# Mutations in a minibinder against PemK

The target is the bacterial growth inhibitor PemK.

Target sequence: MSLPKPIPGLVISYSYLWVREYGKGAEEGRKSRPCAIVAARRIVEGREVVTVVPITHSAPADPVDAVEIPAQLKAHLGLDETPSWIVVTETNDFLWPGPDLRPIAGSKPSRFDYGMLPPRFYAYLRDRILQAHASRTLQQVRRTE

Starting binder sequence: NNMTHEEFVEKAAQEMADKMKELGIPKDRIDDFRKLFLLLFGYGEEAEEPEKRKEIMKFVKEVLEKLKKQ

Predicted starting complex, target first:
């Protein structure tokens, strides 16, 4: 089992905990999903605090709340053909690799990532996260461990 | 220009924070935004490239314009 290096732009398979579910007392995400790493900050002993945003098939009610992933990029990452959005209004933060990093189902050997967002798309995503947060407080869930 | 990437991003973050304060945005929101800005722009060596610095300053301008419209 090999783990990738956690760097901004990497898309990982992660058991994301939605803010709404966390607010209802949930301690675990319901399933793993693709999540994009948007920040990684080294702390002591070589560990990183990683910030991720979730990818979903649920279209946003307000287009400023999510970034649609172009079909070409989805194919590049090996994601399915169902339209997908990166939600930019909430994050999970955790110490890498953490108990919620999950292998991609069916991968052999086990893989934990789908690959990298292209640099131009990552820059766009970063800008959209900052724009959303400038308008209102970004909601963050700190995961245990 | 002798400014490092980290120094450039920190100056841009401070400029954003100052303008947000002028617009009346609460300190705790400014502090949270500043932290996120530094985390998201602080990766890599690209800010020493003139084009990357232009991209960052374009972003700063766009955000400030949106905030003025609120």
């Amino acid at each position: 089992m090999s783990l990738p290096k956690p760097i901004p732009g990497l898309v990982i398979s992660y058991s994301y905990l939605w803010v709404r579910e966390y607010g209802k007392g949930a301690e675990e995400g319901r399933k793993s999903r693709p999540c994009a790493i948007v920040a990684a900050r080294r702390i002591v002993e070589g560990r990183e605090v990683v910030t991720v945003v979730p990818i979903t098939h649920s279209a946003p009610a307000d287009p400023v709340d999510a970034v649609e992933i172009p079909a070409q990029l989805k194919a590049h990452l090996g994601l399915d053909e169902t339209p997908s959005w990166i939600v930019v209004t909430e994050t999970n933060d955790f110490l890498w690799p953490g108990p919620d990093l999950r292998p991609i189902a069916g991968s052999k050997p086990s893989r934990f990532d789908y690959g990298m967002l292209p640099p131009r798309f990552y820059a766009y995503l970063r800008d959209r996260i900052l724009q959303a947060h400038a308008s209102r407080t970004l909601q963050q869930v700190r995961r245990t461990e | 220009n002798n400014m490092t990437h980290e120094e450039f991003v920190e100056k841009a973050a401070q400029e954003m924070a100052d303008k947000m304060k002028e617009l009346g945005i609460p300190k705790d929101r400014i502090d949270d935004f500043r932290k996120l800005f530094l985390l998201l722009f602080g990766y890599g060596e690209e800010a020493e490239e003139p084009e990357k610095r232009k991209e960052i300053m374009k972003f700063v301008k766009e955000v400030l314009e949106k905030l003025k419209k609120q």

All structures and binding outcomes here are computational, predicted from modelled interfaces rather than measured.

## Trial 1: Leucine in place of Phe37, methionine in place of Tyr43

With Leu37 in helix 2 and Met43 in the following loop, the binder scores below the starting sequence, which remains the working design. Neither version can be placed reliably on PemK, so contacts cannot explain the difference.

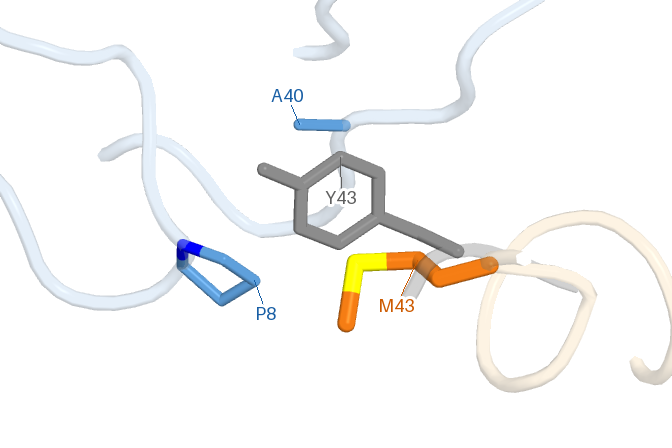
Methionine (orange) in place of Tyr43 (gray) near target Pro8 and Ala40 (blue), with the old binder laid onto the new pose. Dashes in these pictures mark polar contacts in a single prediction; the discussion ignores those that don't recur across predictions.

## Trial 2: Methionine in place of both Leu36 and Lys66

The two methionines are predicted to boost binding greatly, and this variant becomes the working design. The binder now takes a definite position. Its Met36, in helix 2, packs against target Leu130, His133 and Leu138, while its Met66, in helix 3, lies against target Gln131 and Ala134. Flexible, nonpolar side chains plausibly suit this uncharged patch, although the trial cannot divide the credit between them.

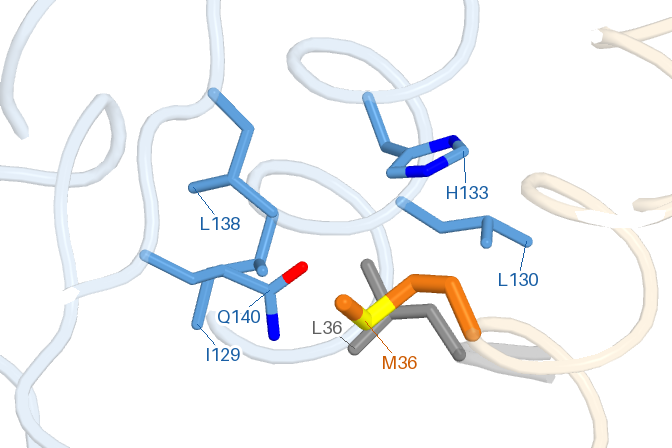
Methionine in place of Leu36, with target Ile129, Leu130, His133, Leu138 and Gln140.

## Trial 3: Leucine in place of Tyr43, histidine in place of Met66

Leu43 and His66 together make a far poorer predicted binder. In the working design, Tyr43 rests on target Ile7 and Pro8, and binder Met66 on target Gln131 and Ala134. The variant has no dependable placement, and disturbing either patch could be responsible.

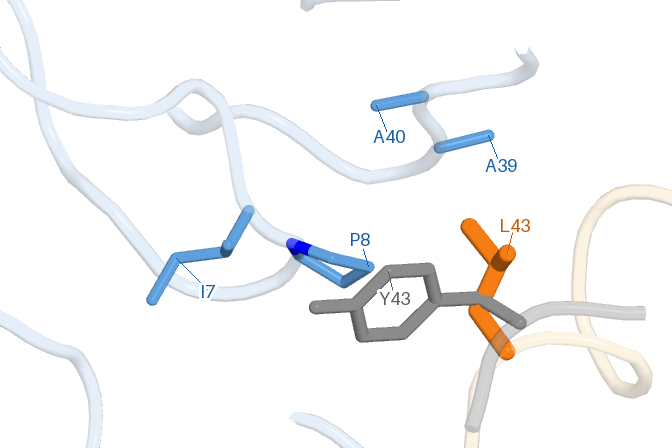
Leucine in place of Tyr43, with target Ile7, Pro8, Ala39 and Ala40.

## Trial 4: Lysine in place of Leu39

Lysine at this helix 2 position scores far below the working design. It keeps the leucine's contact with target Ala39 and adds a salt bridge to target Asp93 and a hydrogen bond to target Gln140. Elsewhere, binder Phe41 gains target Leu130, but binder Tyr43 leaves target Ile7 and Pro8 for target Arg41. That shift, or the cost of stripping water from a charge, may outweigh the new polar bonds.

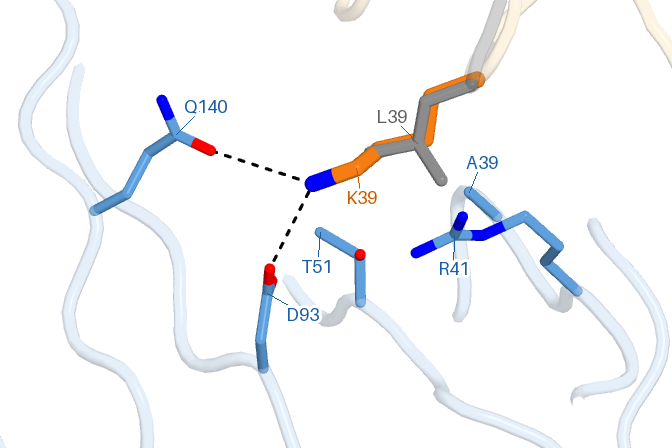
Lysine in place of Leu39, with target Ala39, Arg41, Thr51, Asp93 and Gln140.

## Trial 5: Leucine in place of Tyr43

With Leu43 as the only mutation, predicted binding is much weaker. The leucine touches target Ala40 instead of Ile7 and Pro8. Binder Met36 also loses target Leu138, while binder Phe41 gains target Leu130. Aromatic rings often stack well against proline, and a shorter, branched side chain probably cannot reproduce that fit.

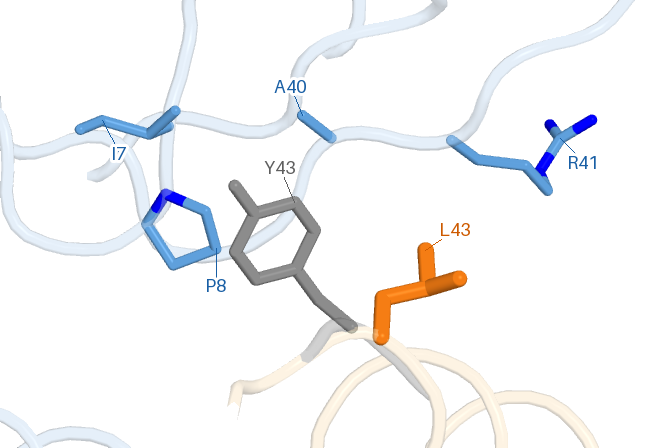
Leucine in place of Tyr43, with target Ile7, Pro8, Ala40 and Arg41.

## Trial 6: Tryptophan in place of Phe33, lysine in place of Phe41

The calculation strongly disfavors Trp33 with Lys41, both in helix 2. Beforehand, binder Phe33 sits against target Leu130, His133 and Ala134, and binder Phe41 against target Arg126. Afterward, the binder's position is uncertain. The larger ring may crowd its site, or the lysine may repel the arginine.

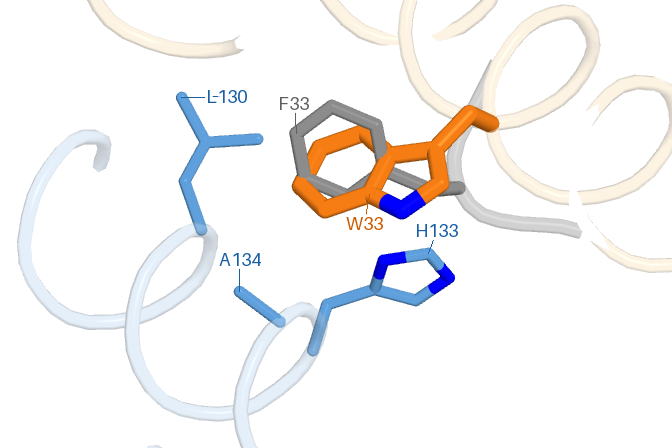
Tryptophan in place of Phe33, with target Leu130, His133 and Ala134.

## Trial 7: Aspartate in place of Phe41, lysine in place of Phe59

The variant carrying Asp41 and Lys59 scores far below the working design. It gives up the ring beside target Arg126 and the helix 3 ring that covers target Asp127, Leu130 and Gln131, and no reliable complex emerges. Each new charge could in principle pair with an opposite one on the target, but that apparently does not make up for the lost nonpolar bulk.

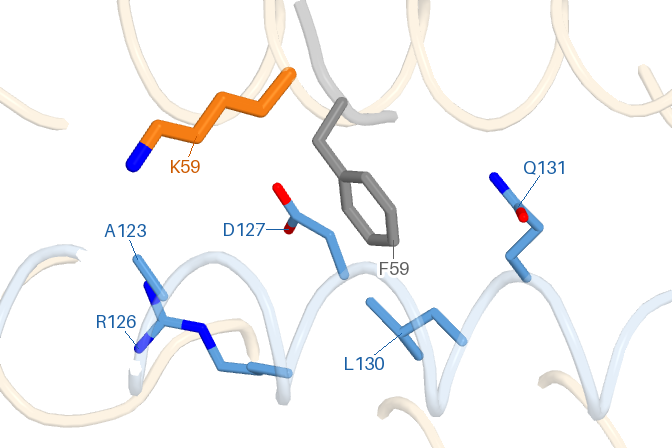
Lysine in place of Phe59, with target Ala123, Arg126, Asp127, Leu130 and Gln131.

## Trial 8: Glycine in place of Tyr43, glutamine in place of Met66

Gly43 and Gln66 are together predicted to diminish binding sharply. Lacking a side chain, the glycine loses target Ile7 and Pro8 and finds no lasting partner. The glutamine trades packing against target Gln131 and Ala134 for a hydrogen bond to target Ser135. Although binder Phe41 picks up target Leu130, the packing lost at one or both sites probably matters more.

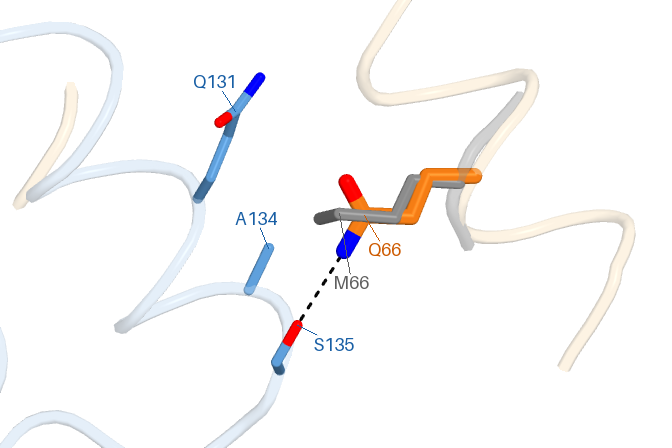
Glutamine in place of Met66, with target Gln131, Ala134 and Ser135.

## Trial 9: Asparagine in place of Phe41, histidine in place of Tyr43

Predicted binding is far weaker with Asn41 and His43. The original rings lie against target Arg126 and against target Ile7 and Pro8, respectively, whereas the variant cannot be positioned with confidence. Smaller, more polar side chains may offer too little packing surface where helix 2 meets the loop.

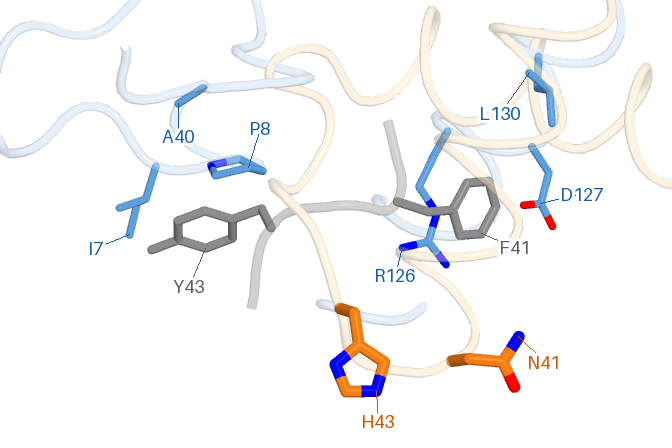
Asparagine in place of Phe41 and histidine in place of Tyr43, laid onto the earlier pose near target Ile7, Pro8, Arg126 and Leu130.

## Trial 10: Tyrosine in place of Phe59, valine in place of Leu67

Tyr59 and Val67, both in helix 3, give a much poorer predicted binder. Binder Phe59 contacts target Asp127, Leu130 and Gln131, and binder Leu67 touches target Ala134, but the variant yields no trustworthy contacts. Burying a hydroxyl may be costly, or valine may be too short and too weak a helix former.

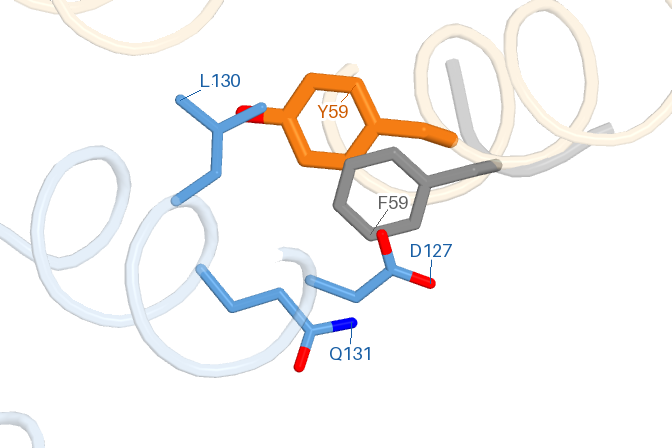
Tyrosine in place of Phe59, laid onto the earlier pose near target Asp127, Leu130 and Gln131.

## Trial 11: Lysine in place of Leu39, leucine in place of Phe59

Lys39 with Leu59 scores above the working design, and both mutations are carried forward. The lysine again keeps target Ala39 and bonds to target Asp93 and Gln140, now also packing against target Thr51. The leucine retains the phenylalanine's partners, target Asp127, Leu130 and Gln131. Target Leu130 gains contact with binder Val63 and loses it with binder Met36.

Only Leu59 distinguishes this variant from the strongly disfavored one in trial 4. The smaller side chain may let the helices settle in a way that accommodates the lysine. Leu59 is not tested without Lys39, so the lysine's own contribution is unknown.

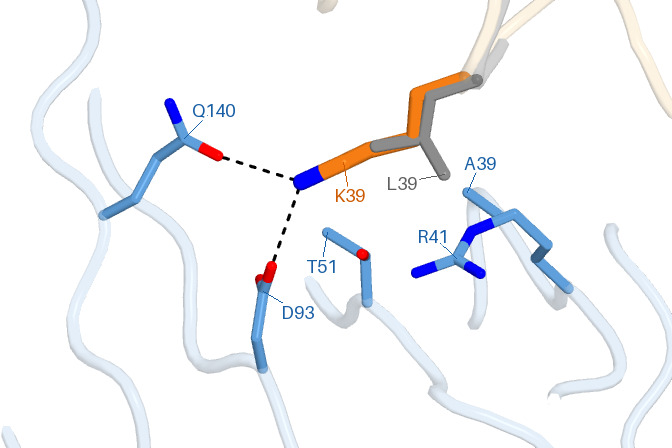
Lysine in place of Leu39, with target Ala39, Arg41, Thr51, Asp93 and Gln140.

## Trial 12: Tyrosine in place of Arg29

Tyr29, in helix 2, is heavily disfavored by the calculation. The arginine donates a hydrogen bond to the backbone of target Ala134, near the end of a helix, and without it the binder has no well-defined placement. A long, positive side chain probably suits the exposed carbonyls there in a way that a neutral ring cannot.

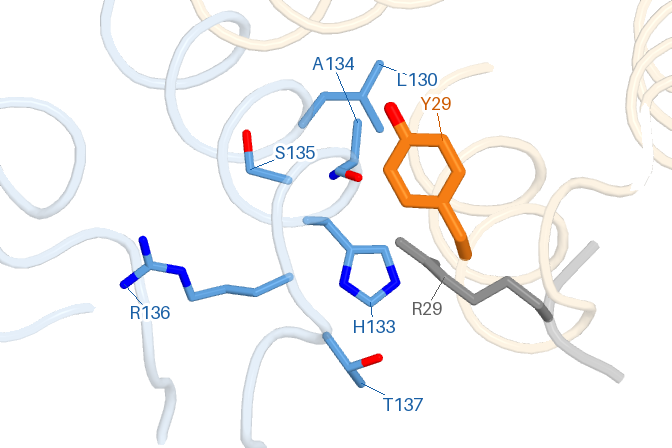
Tyrosine in place of Arg29, laid onto the earlier pose near target His133, Ala134, Ser135 and Thr137.

## Trial 13: Lysine in place of Glu62

Lys62, in helix 3, leaves predicted binding essentially unchanged and is not kept. The glutamate only grazes target Gln131, whereas the lysine packs against it. Tolerance of a charge reversal suggests a peripheral, water-exposed position.

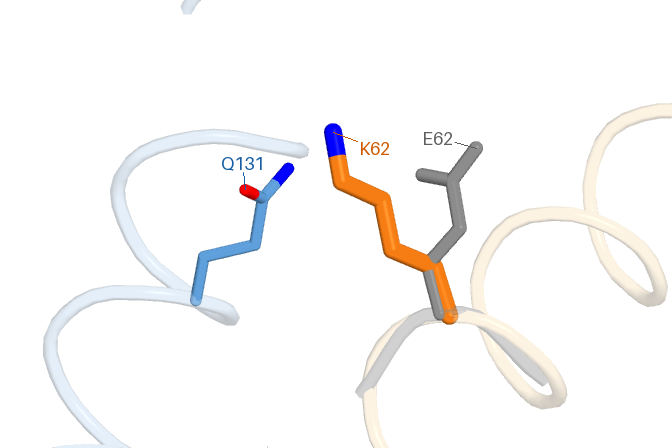
Lysine in place of Glu62, with target Gln131.

## Trial 14: Tryptophan in place of Met66

Trp66 is predicted to diminish binding greatly. It keeps the methionine's contact with target Gln131 and adds target Ser135, while binder Asp32 and Met36 gain target Thr137 and Ile129, respectively. However, binder Tyr43 exchanges target Pro8 for Arg41, binder Glu46 loses its salt bridge to target Arg126, and binder Leu59 loses target Gln131. The bulky ring seems to shift the whole binder at the expense of established contacts.

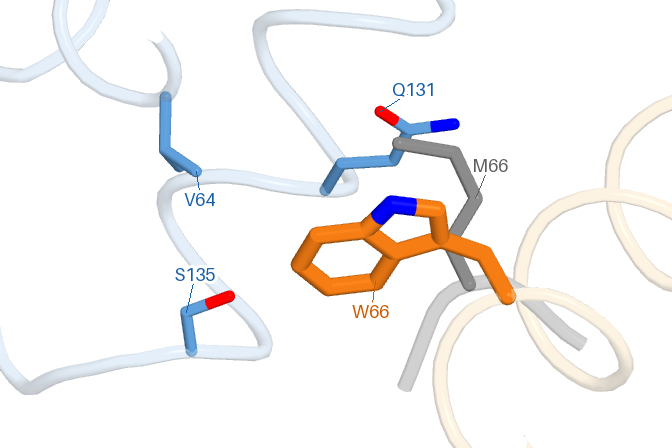
Tryptophan in place of Met66 near target Val64, Gln131 and Ser135, with the old binder laid onto the new pose.

## Trial 15: Methionine in place of Phe37

Met37 makes a poorer predicted binder. Both side chains touch target Leu130, so the explanation may lie elsewhere. Binder Arg29 gains contacts with target Ala134 and Ser135, but binder Tyr43, Glu46 and Leu59 suffer the same losses as in trial 14. The rigid ring may help hold helix 2 in position, which would also fit the result with leucine in trial 1.

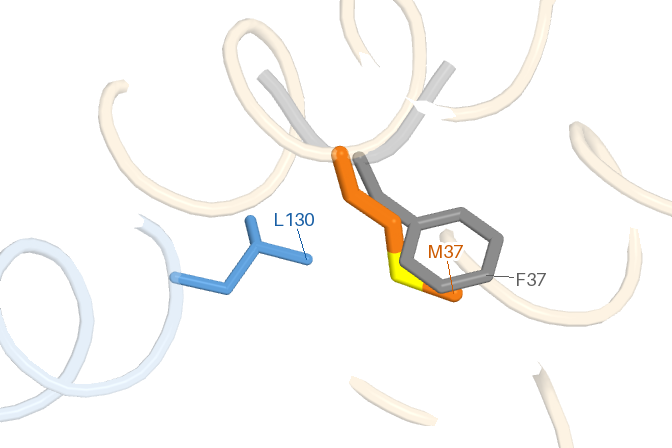
Methionine in place of Phe37, with target Leu130.

## Trial 16: Phenylalanine in place of Asp32, glutamine in place of Met36

Phe32 and Gln36, both in helix 2, make predicted binding much weaker. Binder position 32 trades a hydrogen bond to target His133 for packing against target Leu138. The glutamine keeps the methionine's contacts with target His133 and Leu138, and hydrogen-bonds to target Gln140 instead of packing against it. The cost may come from the lost aspartate bond or from putting an amide in a largely nonpolar site.

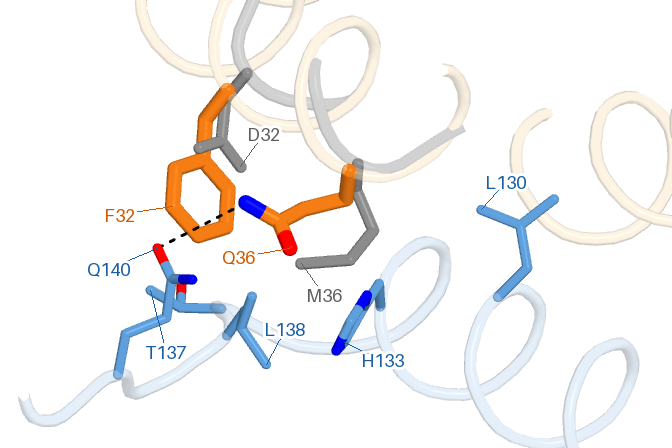
Phenylalanine in place of Asp32 and glutamine in place of Met36, with target His133, Leu138 and Gln140.

## Trial 17: Leucine in place of Met36

Restoring Leu36 is favored by the calculation, and it enters the working design. The leucine keeps target His133 and Leu138 and touches target Leu130 rather than Gln140. Binder Met66 regains target Ala134, although binder Asp32 loses its hydrogen bond to target His133 and binder Leu40 loses target Leu130.

Branched leucine probably fits this nonpolar patch more closely. The result also suggests that Met66 drives the gain in trial 2, though the surrounding sequence has since changed.

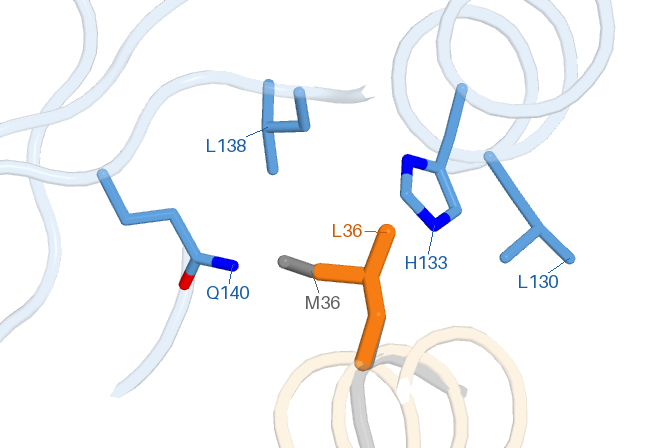
Leucine in place of Met36, with target Leu130, His133, Leu138 and Gln140.

## Trial 18: Lysine in place of Leu59, glutamate in place of Met66

With Lys59 and Glu66, the binder scores far below the working design. The lysine forms a salt bridge with target Asp127 but gives up target Leu130 and Gln131. The glutamate keeps target Ala134 and hydrogen-bonds to target Ser135, but it too loses Gln131. Binder Arg29, Phe33 and Lys39 lose contacts with target His133, Leu130 and Ala39, respectively. The new polar bonds appear not to repay the lost packing.

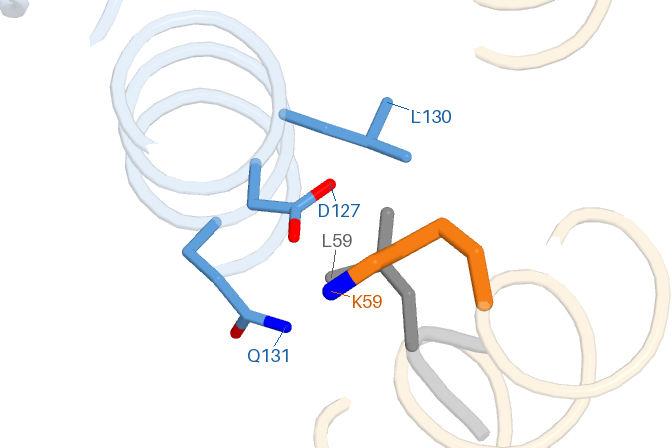
Lysine in place of Leu59, with target Asp127, Leu130 and Gln131.

## Lysine in place of Leu39, leucine in place of Phe59, methionine in place of Lys66

The best design overall comes from trial 17: NNMTHEEFVEKAAQEMADKMKELGIPKDRIDDFRKLFLKLFGYGEEAEEPEKRKEIMKLVKEVLEMLKKQ

With these three mutations, it is a far better predicted binder than the starting sequence, and its interface is modelled with confidence.

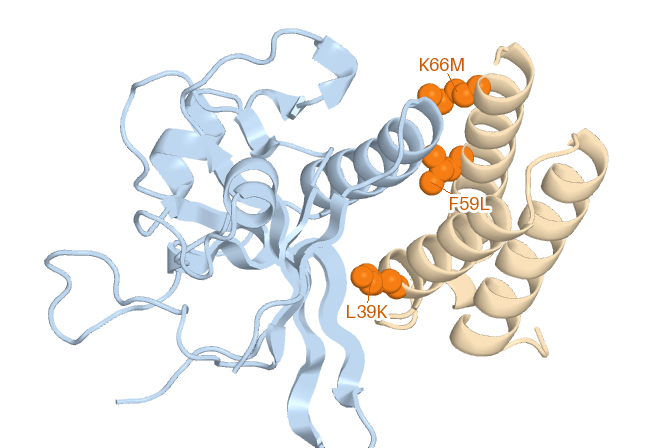
The whole final complex, with the target pale blue, the binder pale orange and the side chains that differ from the start as orange spheres.

## What PemK wants from a binder

The predictions favor nonpolar packing along the target helix from Arg126 to Ala134. The binder supplies it through Phe33, Leu36, Leu40 and Phe41 in helix 2, and Leu59, Val63, Met66 and Leu67 in helix 3. Medium-sized side chains do best at several of these positions: leucine at 36, methionine at 66 and, alongside Lys39, leucine at 59. Aromatic rings are preferred at binder Phe37 and at binder Tyr43, which reaches target Ile7 and Pro8.

Polar contacts surround this core. Binder Arg29, favored over tyrosine, bonds to the backbone of target His133 and Ala134. Binder Glu46 pairs with target Arg126, and binder Lys39 with target Asp93, though the lysine is favored only in combination with Leu59. Binder position 62 accepts either charge.

The calculations argue against extra bulk at binder position 66 and against removing the ring at 43. Every variant that introduces a polar or charged side chain at 36, 41, 59 or 66 is also disfavored, although each carries two mutations. Against this target, a new salt bridge or hydrogen bond is not expected to strengthen binding if it displaces the established packing.